Swapping side chains on a minibinder for a CdiI immunity protein

The target was a CdiI immunity protein domain-containing protein from Mycobacteriaceae.

Target sequence: MSDCPVPYDVEQFFGAYFHQDWPFEADDWQGIVDQYSGSATRTPRQLQTLATHIDELRGSCPDSELPTAMMDMGGFYDPRPEMTYTEWLGHVAERLRHHAATSDDSGASRTL

Starting binder sequence: PSEEERREEYIILKIQLKEVLRELFKKRGIEASEDEIIDIVKVAFGRFNHEEVRKLIERLRKLL

Co-folded model of the target and the binder:
């Protein structure tokens, strides 16, 4: 049981996109973040908000509690031993912000 | 089961669950985008194993 409060959008993101069979959707966690960010229904504002809430989670919750919090959300990614959960969550938030900035600034960088 | 068999089973169940949800929502007059349906399907796989998803599909079909 985790004592860390988790915002609803963070819980939905990890439960829906990092579910037990997530490896059949992408080769790595970056691919999952890209899949979420590339959906036609995501806006740059939604990506920025999610990134902010992930930063708040990793800033308020000790790293020792994050594995339990991830399990409670239904997330099946374990970044260890390569990264701590705190470090990994920081990279997820950064990648979401990158997508938001790229969508906001230019449509020309993706012309397939 | 091998990883390849599990992957194939995942693909089949994902399609079946998506289709039954789409039909159920349409029949009940519930507005739902494809992305919203996909999110529900993804959450189901986070909470249920494949056998449980199969049983869920069967129960949902009875509501059609």
């Amino acid at each position: 049981m985790s004592d860390c409060p988790v915002p609803y959008d963070v819980e939905q993101f990890f439960g829906a996109y990092f579910h037990q069979d997530w490896p059949f959707e992408a080769d790595d966690w970056q691919g999952i973040v890209d899949q979420y960010s590339g959906s036609a229904t995501r806006t740059p504002r939604q990506l920025q908000t999610l990134a902010t809430h992930i930063d708040e989670l990793r800033g308020s919750c000790p790293d020792s509690e994050l594995p339990t919090a991830m399990m409670d959300m239904g997330g099946f990614y374990d970044p260890r031993p390569e990264m701590t959960y705190t470090e990994w969550l920081g990279h997820v938030a950064e990648r979401l912000r990158h997508h938001a900035a790229t969508s906001d600034d230019s449509g020309a960088s993706r012309t397939l | 089961p091998s990883e390849e068999e599990r992957r194939e089973e995942y693909i089949i169940l994902k399609i079946q669950l998506k289709e039954v949800l789409r039909e159920l929502f349409k029949k009940r007059g519930i507005e739902a985008s494809e992305d919203e349906i996909i999110d529900i399907v993804k959450v189901a796989f986070g909470r249920f194993n494949h056998e449980e998803v199969r049983k869920l599909i069967e129960r949902l079909r009875k509501l059609l």

Every structure here was computed, and every binding outcome was inferred from those predictions rather than measured.

The first candidate made the swap Y10V in the binder's first helix. The tyrosine lay against target residues H19, D21, F24 and E25, and hydrogen-bonded to H19 and E25. Relative to the starting design, Y10V was predicted to strongly disfavor complex formation. The binder could no longer be placed on the target with confidence. Valine is short and has no hydroxyl, so it probably could neither span that patch nor replace the hydrogen bonds. The tyrosine stayed.

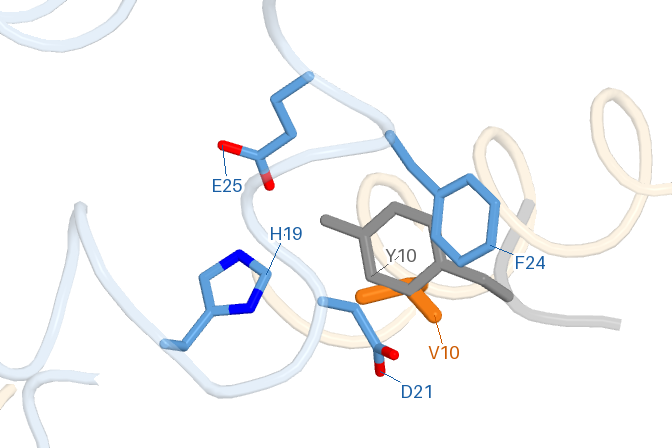
Y10V beside target H19, D21, F24 and E25, with the old side chain in gray, the new one in orange and target residues in blue. Here and below, any dashes link polar atoms that lie close in one sampled model; the text goes by what most predictions agree on, which may be fewer bonds.

The next candidate combined I11L and K26E in the first helix with K55E in the third. None of the original residues made steady contact with the target. The prediction for this trio was improved binding, and it became the best design so far. The new residues made no steady contact either, so the contacts did not explain the gain, and no single swap could be credited.

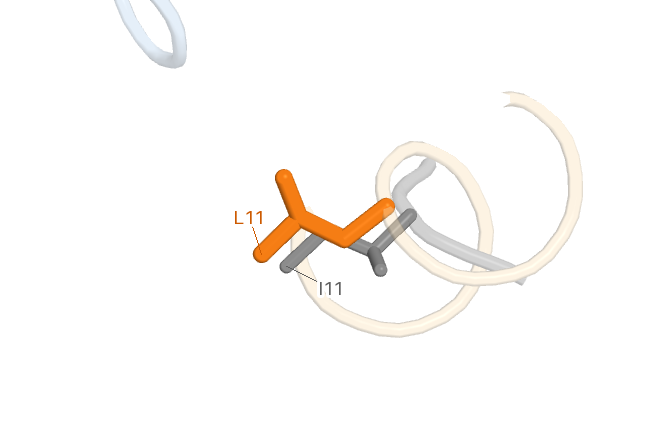
I11L, with no target residue close enough to draw.

I38E replaced a second-helix isoleucine that had no lasting contact with the target. This variant was a keeper, predicted to bind far better. The new glutamate sat near target E25, a pairing of like charges that would normally be unfavorable, while binder K42 gained a contact with that same E25. Since E38 was about one helical turn from K42, it may have helped position the lysine, though the contacts left the size of the gain unexplained.

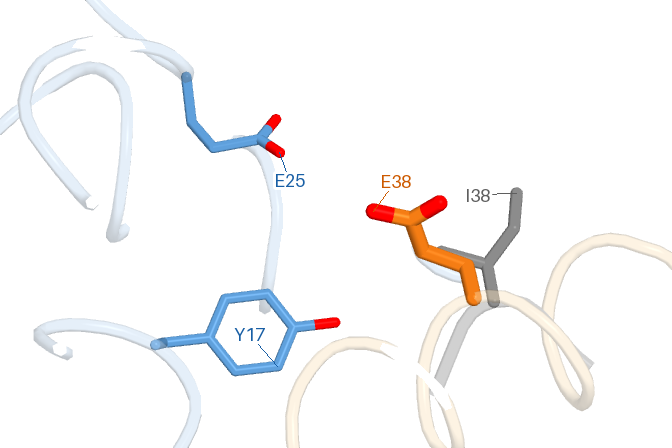
I38E with target Y17 and E25.

E3Y changed a glutamate near the start of the first helix that rested against target F24. With this swap, the binder was expected to bind about equally well, so E3 stayed. The tyrosine also rested against target F24, and pairing two aromatic rings apparently added little here.

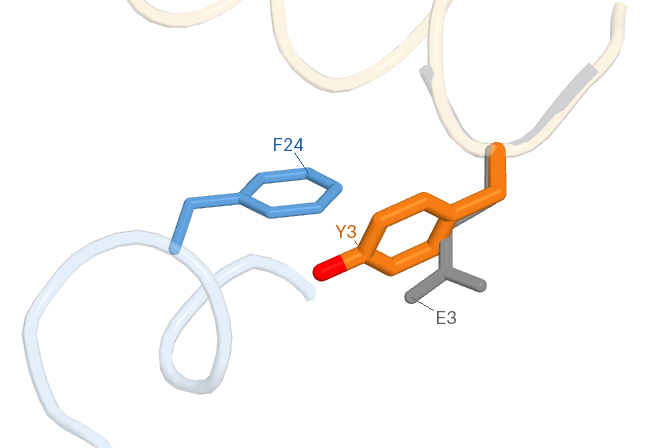
E3Y next to target F24.

D35N, E36N and V43L came together in the second helix. Binder D35 lay against target S39 and A40 and hydrogen-bonded to the A40 backbone, binder E36 touched target T41, and binder V43 grazed target A16. Against the best design so far, the set was predicted to strongly disfavor complex formation and was discarded.

N35 touched and hydrogen-bonded to target T41, N36 had no steady partner, and L43 reached target Q12, G15 and A16. Binder D39 lost its hydrogen bond to target T41, and binder K42 no longer nestled against target E25. Removing two negative charges or adding bulk could have unsettled the helix's fit, but the effects could not be separated.

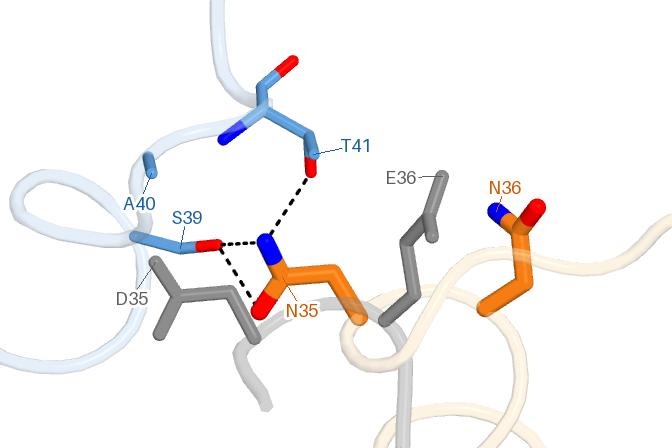
D35N and E36N with target S39, A40 and T41.

V43F changed only the valine that grazed target A16. The computed result was impaired binding, so the valine was retained. Phenylalanine made fuller contact, with target Q12 and A16, but the hydrogen bond from binder D39 to target T41 and the close fit of binder K42 against target E25 disappeared again. Both larger residues at position 43 came with these losses, suggesting that bulk here nudged the helix out of place.

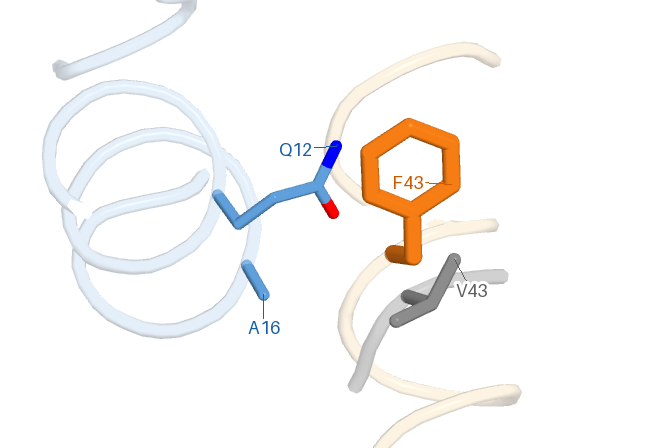
V43F beside target Q12 and A16.

Another candidate carried K14R, D35E and E38A. Binder K14 formed a salt bridge with target E25, binder D35 met target S39 and A40, and binder E38 sat near target E25. This variant was one to drop, with far worse predicted binding. No reliable bound arrangement emerged. Alanine removed the glutamate that had helped earlier, a plausible contributor, although the longer side chains at positions 14 and 35 might also have fitted poorly.

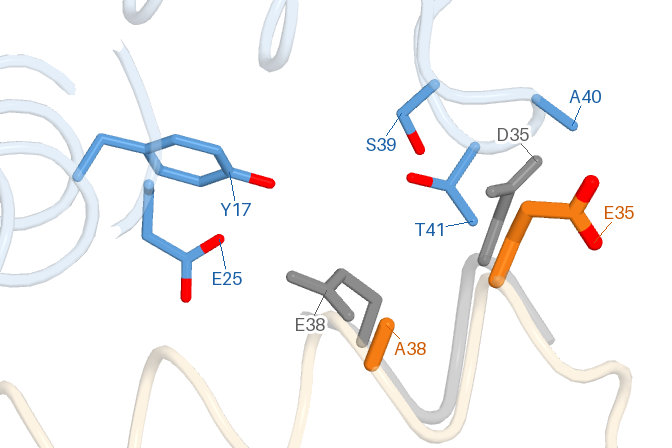
D35E and E38A with target Y17, E25, S39, A40 and T41.

R47Q replaced a second-helix arginine that only brushed target Q12. With glutamine there, the binder was predicted to bind about as well as before, and the swap was not kept. Q47 made no steady target contact, which suggested that the arginine's light touch had contributed little.

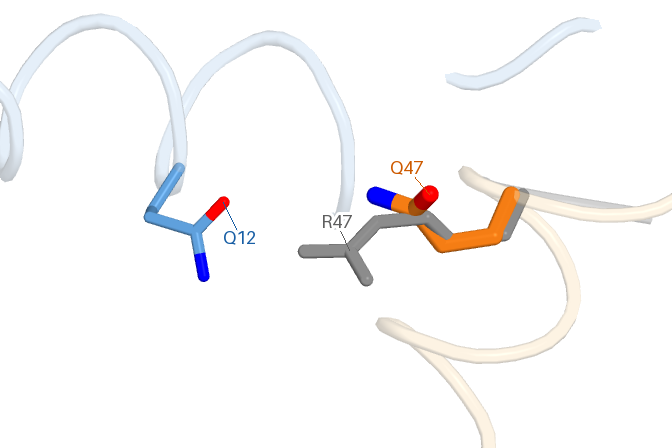
R47Q near target Q12.

E36S shortened the binder glutamate that leaned on target T41. Relative to the best design so far, it seemed to leave predicted complex formation essentially unaffected, and E36 stayed. Serine only skimmed target T41, so neither the fuller contact nor the negative charge appeared necessary.

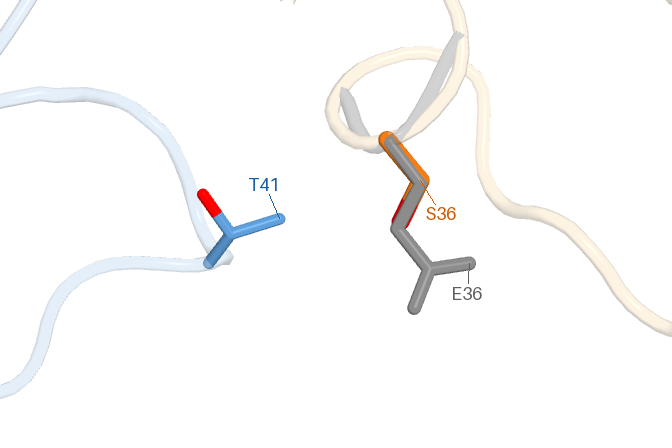
E36S beside target T41.

A32V altered an alanine in a binder loop with no regular partner on the target. The modelled outcome was much the same binding, and the alanine remained. Valine found no partner either, so its extra carbons presumably had nothing on the target to work against.

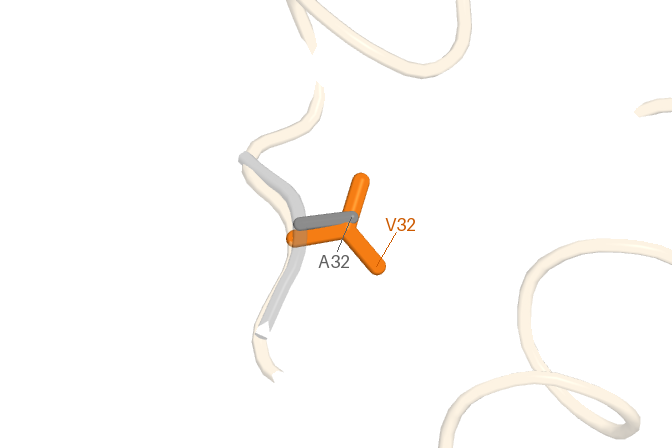
A32V, with no target residue near enough to show.

E36F, D39H and G46V were tried together along the second helix. Binder E36 touched target T41, while binder D39 hydrogen-bonded to target Y17 and T41 and formed a salt bridge with target R42. Binder G46 lightly met target G15 and H19. The variant was dropped, as it was predicted to bind far worse. Its position on the target was too uncertain to read contacts from. Histidine lacks aspartate's negative charge, making the loss of that salt bridge a reasonable suspect, but this candidate did not isolate it.

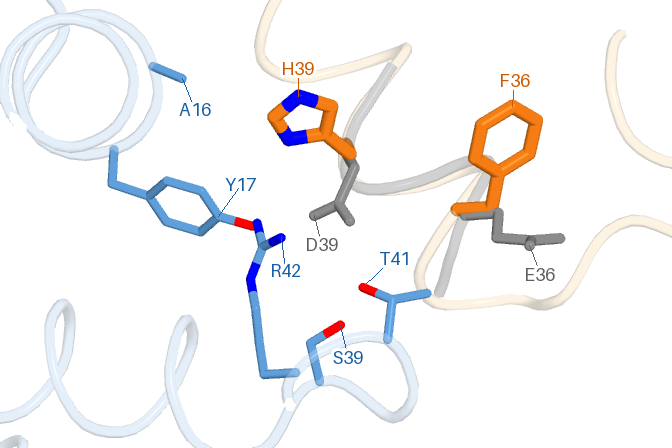
D39H and E36F with target A16, Y17, S39, T41 and R42.

The next candidate joined R7Q, E36V and E38S. Binder R7 lay against target F24, binder E36 against target T41, and binder E38 near target E25. With these swaps, the binder was expected to bind worse, and none was carried forward. Q7 still met target F24, V36 only grazed target T41, and S38 had no steady contact. Binder K42 also lost its snug contact with target E25, consistent with E38 helping to position it, though the other swaps may have shared the blame.

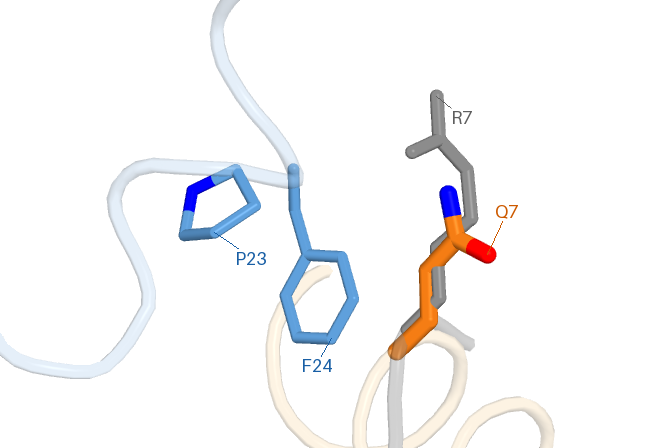
R7Q beside target P23 and F24.

R7Y, Y10N and L11Q all fell in the first helix. Binder R7 touched target F24, and binder L11 had no steady target contact. Binder Y10 covered target H19, D21, F24 and E25, with a hydrogen bond to E25. Compared with the best design so far, the trio was predicted to strongly disfavor the complex and was set aside. As with Y10V, the binder had no dependable placement. Losing the large ring at position 10 was the likeliest cause, although the accompanying swaps could have contributed.

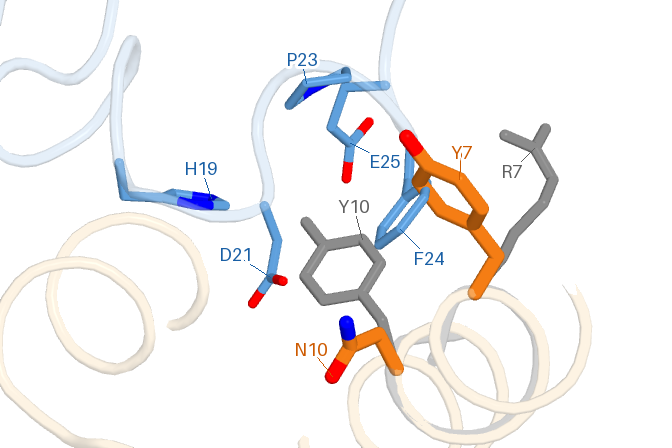
Y10N and R7Y laid onto the earlier design's pose, with target H19, D21, P23, F24 and E25.

R7L changed just the arginine resting on target F24. The prediction was impaired binding, so R7 stayed. Leucine still lay against target F24, and a hydrophobic side chain would ordinarily suit an aromatic neighbor. The contacts offered no clear reason for the decline.

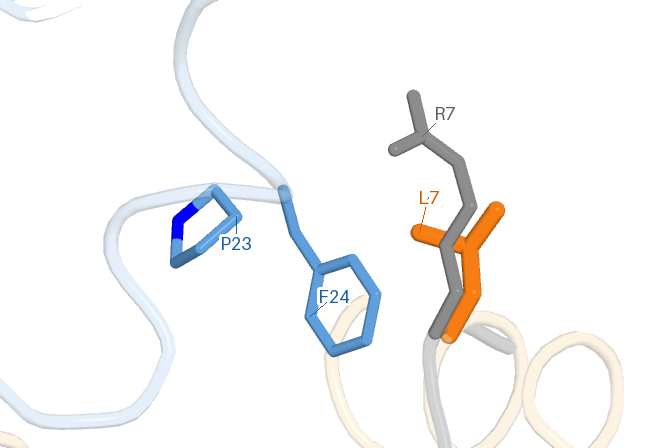
R7L with target P23 and F24.

D39Q replaced the binder aspartate that hydrogen-bonded to target Y17 and T41 and paired with the charge of target R42. This was a variant to drop, with far weaker binding predicted. Glutamine hydrogen-bonded to target Y17 and R42, but the salt bridge and the bond to target T41 were gone, as was the close fit of binder K42 against target E25. The site seemed to need a short, negatively charged side chain, for which a longer, neutral amide was a poor substitute.

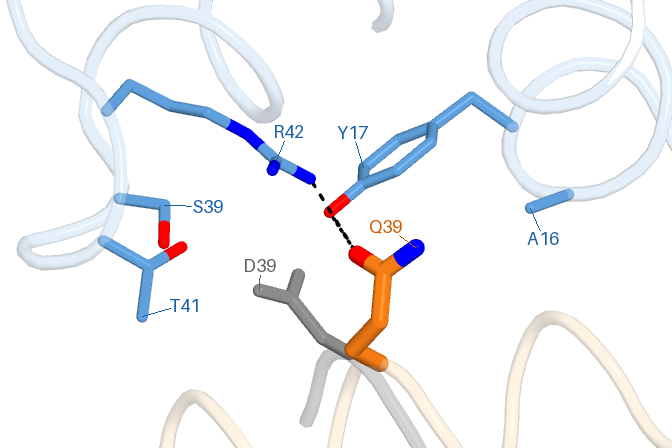
D39Q among target A16, Y17, S39, T41 and R42.

R7G removed the arginine side chain that lay against target F24. With glycine in its place, the binder was expected to bind about equally well, and the swap was not adopted. G7 made only faint contact with target F24, while binder R6 left that ring and gained a hydrogen bond to target Q20. The new bond may have offset the lost contacts, which could explain why glycine was tolerated where leucine was not.

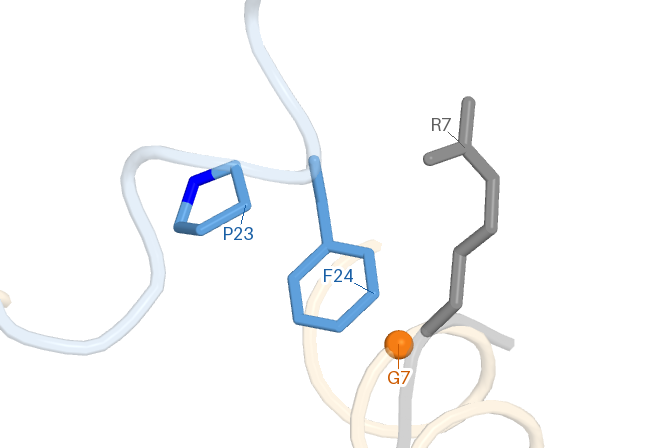
R7G near target P23 and F24.

E36F, now on its own, replaced the glutamate touching target T41. Relative to the best design so far, it left predicted complex formation about the same and was not kept. The ring made only glancing contact with target T41. Tolerance of both serine and phenylalanine suggested an undemanding position, and pointed toward D39H or G46V as the trouble in the earlier candidate containing E36F.

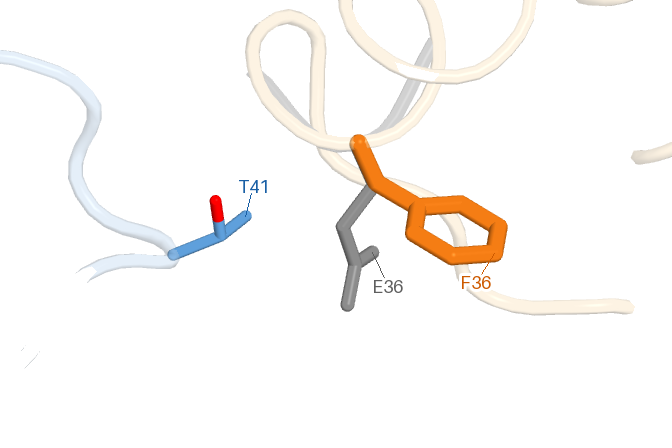
E36F beside target T41.

G46W put a tryptophan in the second helix, where glycine had only brushed target G15 and H19. The computed result was improved binding, and the swap was kept. W46 spread across target E11, Q12, G15 and A16 and hydrogen-bonded to the backbone of target M73. Binder K42 fitted less closely against target E25, though the two were linked by a salt bridge. The broad indole ring probably covered helical surface that glycine had left open, with its NH suited to bonding a backbone carbonyl.

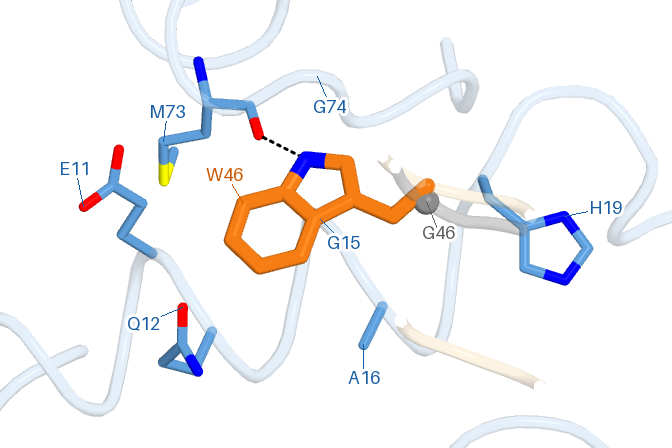
G46W with target E11, Q12, G15, A16, H19, M73 and G74.

That candidate was the best overall, carrying I11L, K26E, I38E, G46W and K55E. It was predicted to bind far better than the starting design, with a confidently modelled interface.

Final binder sequence: PSEEERREEYLILKIQLKEVLRELFEKRGIEASEDEIEDIVKVAFWRFNHEEVRELIERLRKLL

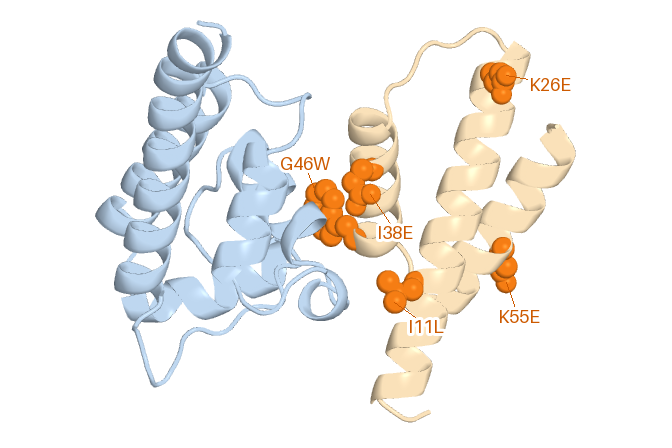
The whole final complex, with the target in pale blue, the binder in pale orange and side chains that differ from the start as orange spheres.

On the binder's first helix, the predictions favored keeping tyrosine at position 10, where its ring covered target H19, D21, F24 and E25 and it could hydrogen-bond to E25. On the second helix, they favored aspartate at 39 for target Y17, T41 and R42, and tryptophan at 46 for the surface around target G15 and the backbone of target M73. They also strongly favored glutamate over isoleucine at 38, despite the nearby like charge. Around these positions, binder K14 and K42 formed salt bridges with target E25, binder D35 bonded to the backbone of target A40, binder F45 met target H19, and binder H50 bonded to target D21, although none of those binder residues was changed alone.

The predictions argued against small side chains at binder position 10, neutral replacements at 39, extra bulk at 43 and leucine at 7. The single swaps at 3, 32, 36 and 47 made little difference. Added contact was favored at position 46, where the polar network around binder D39 survived intact, and disfavored at 43, where part of that network was lost.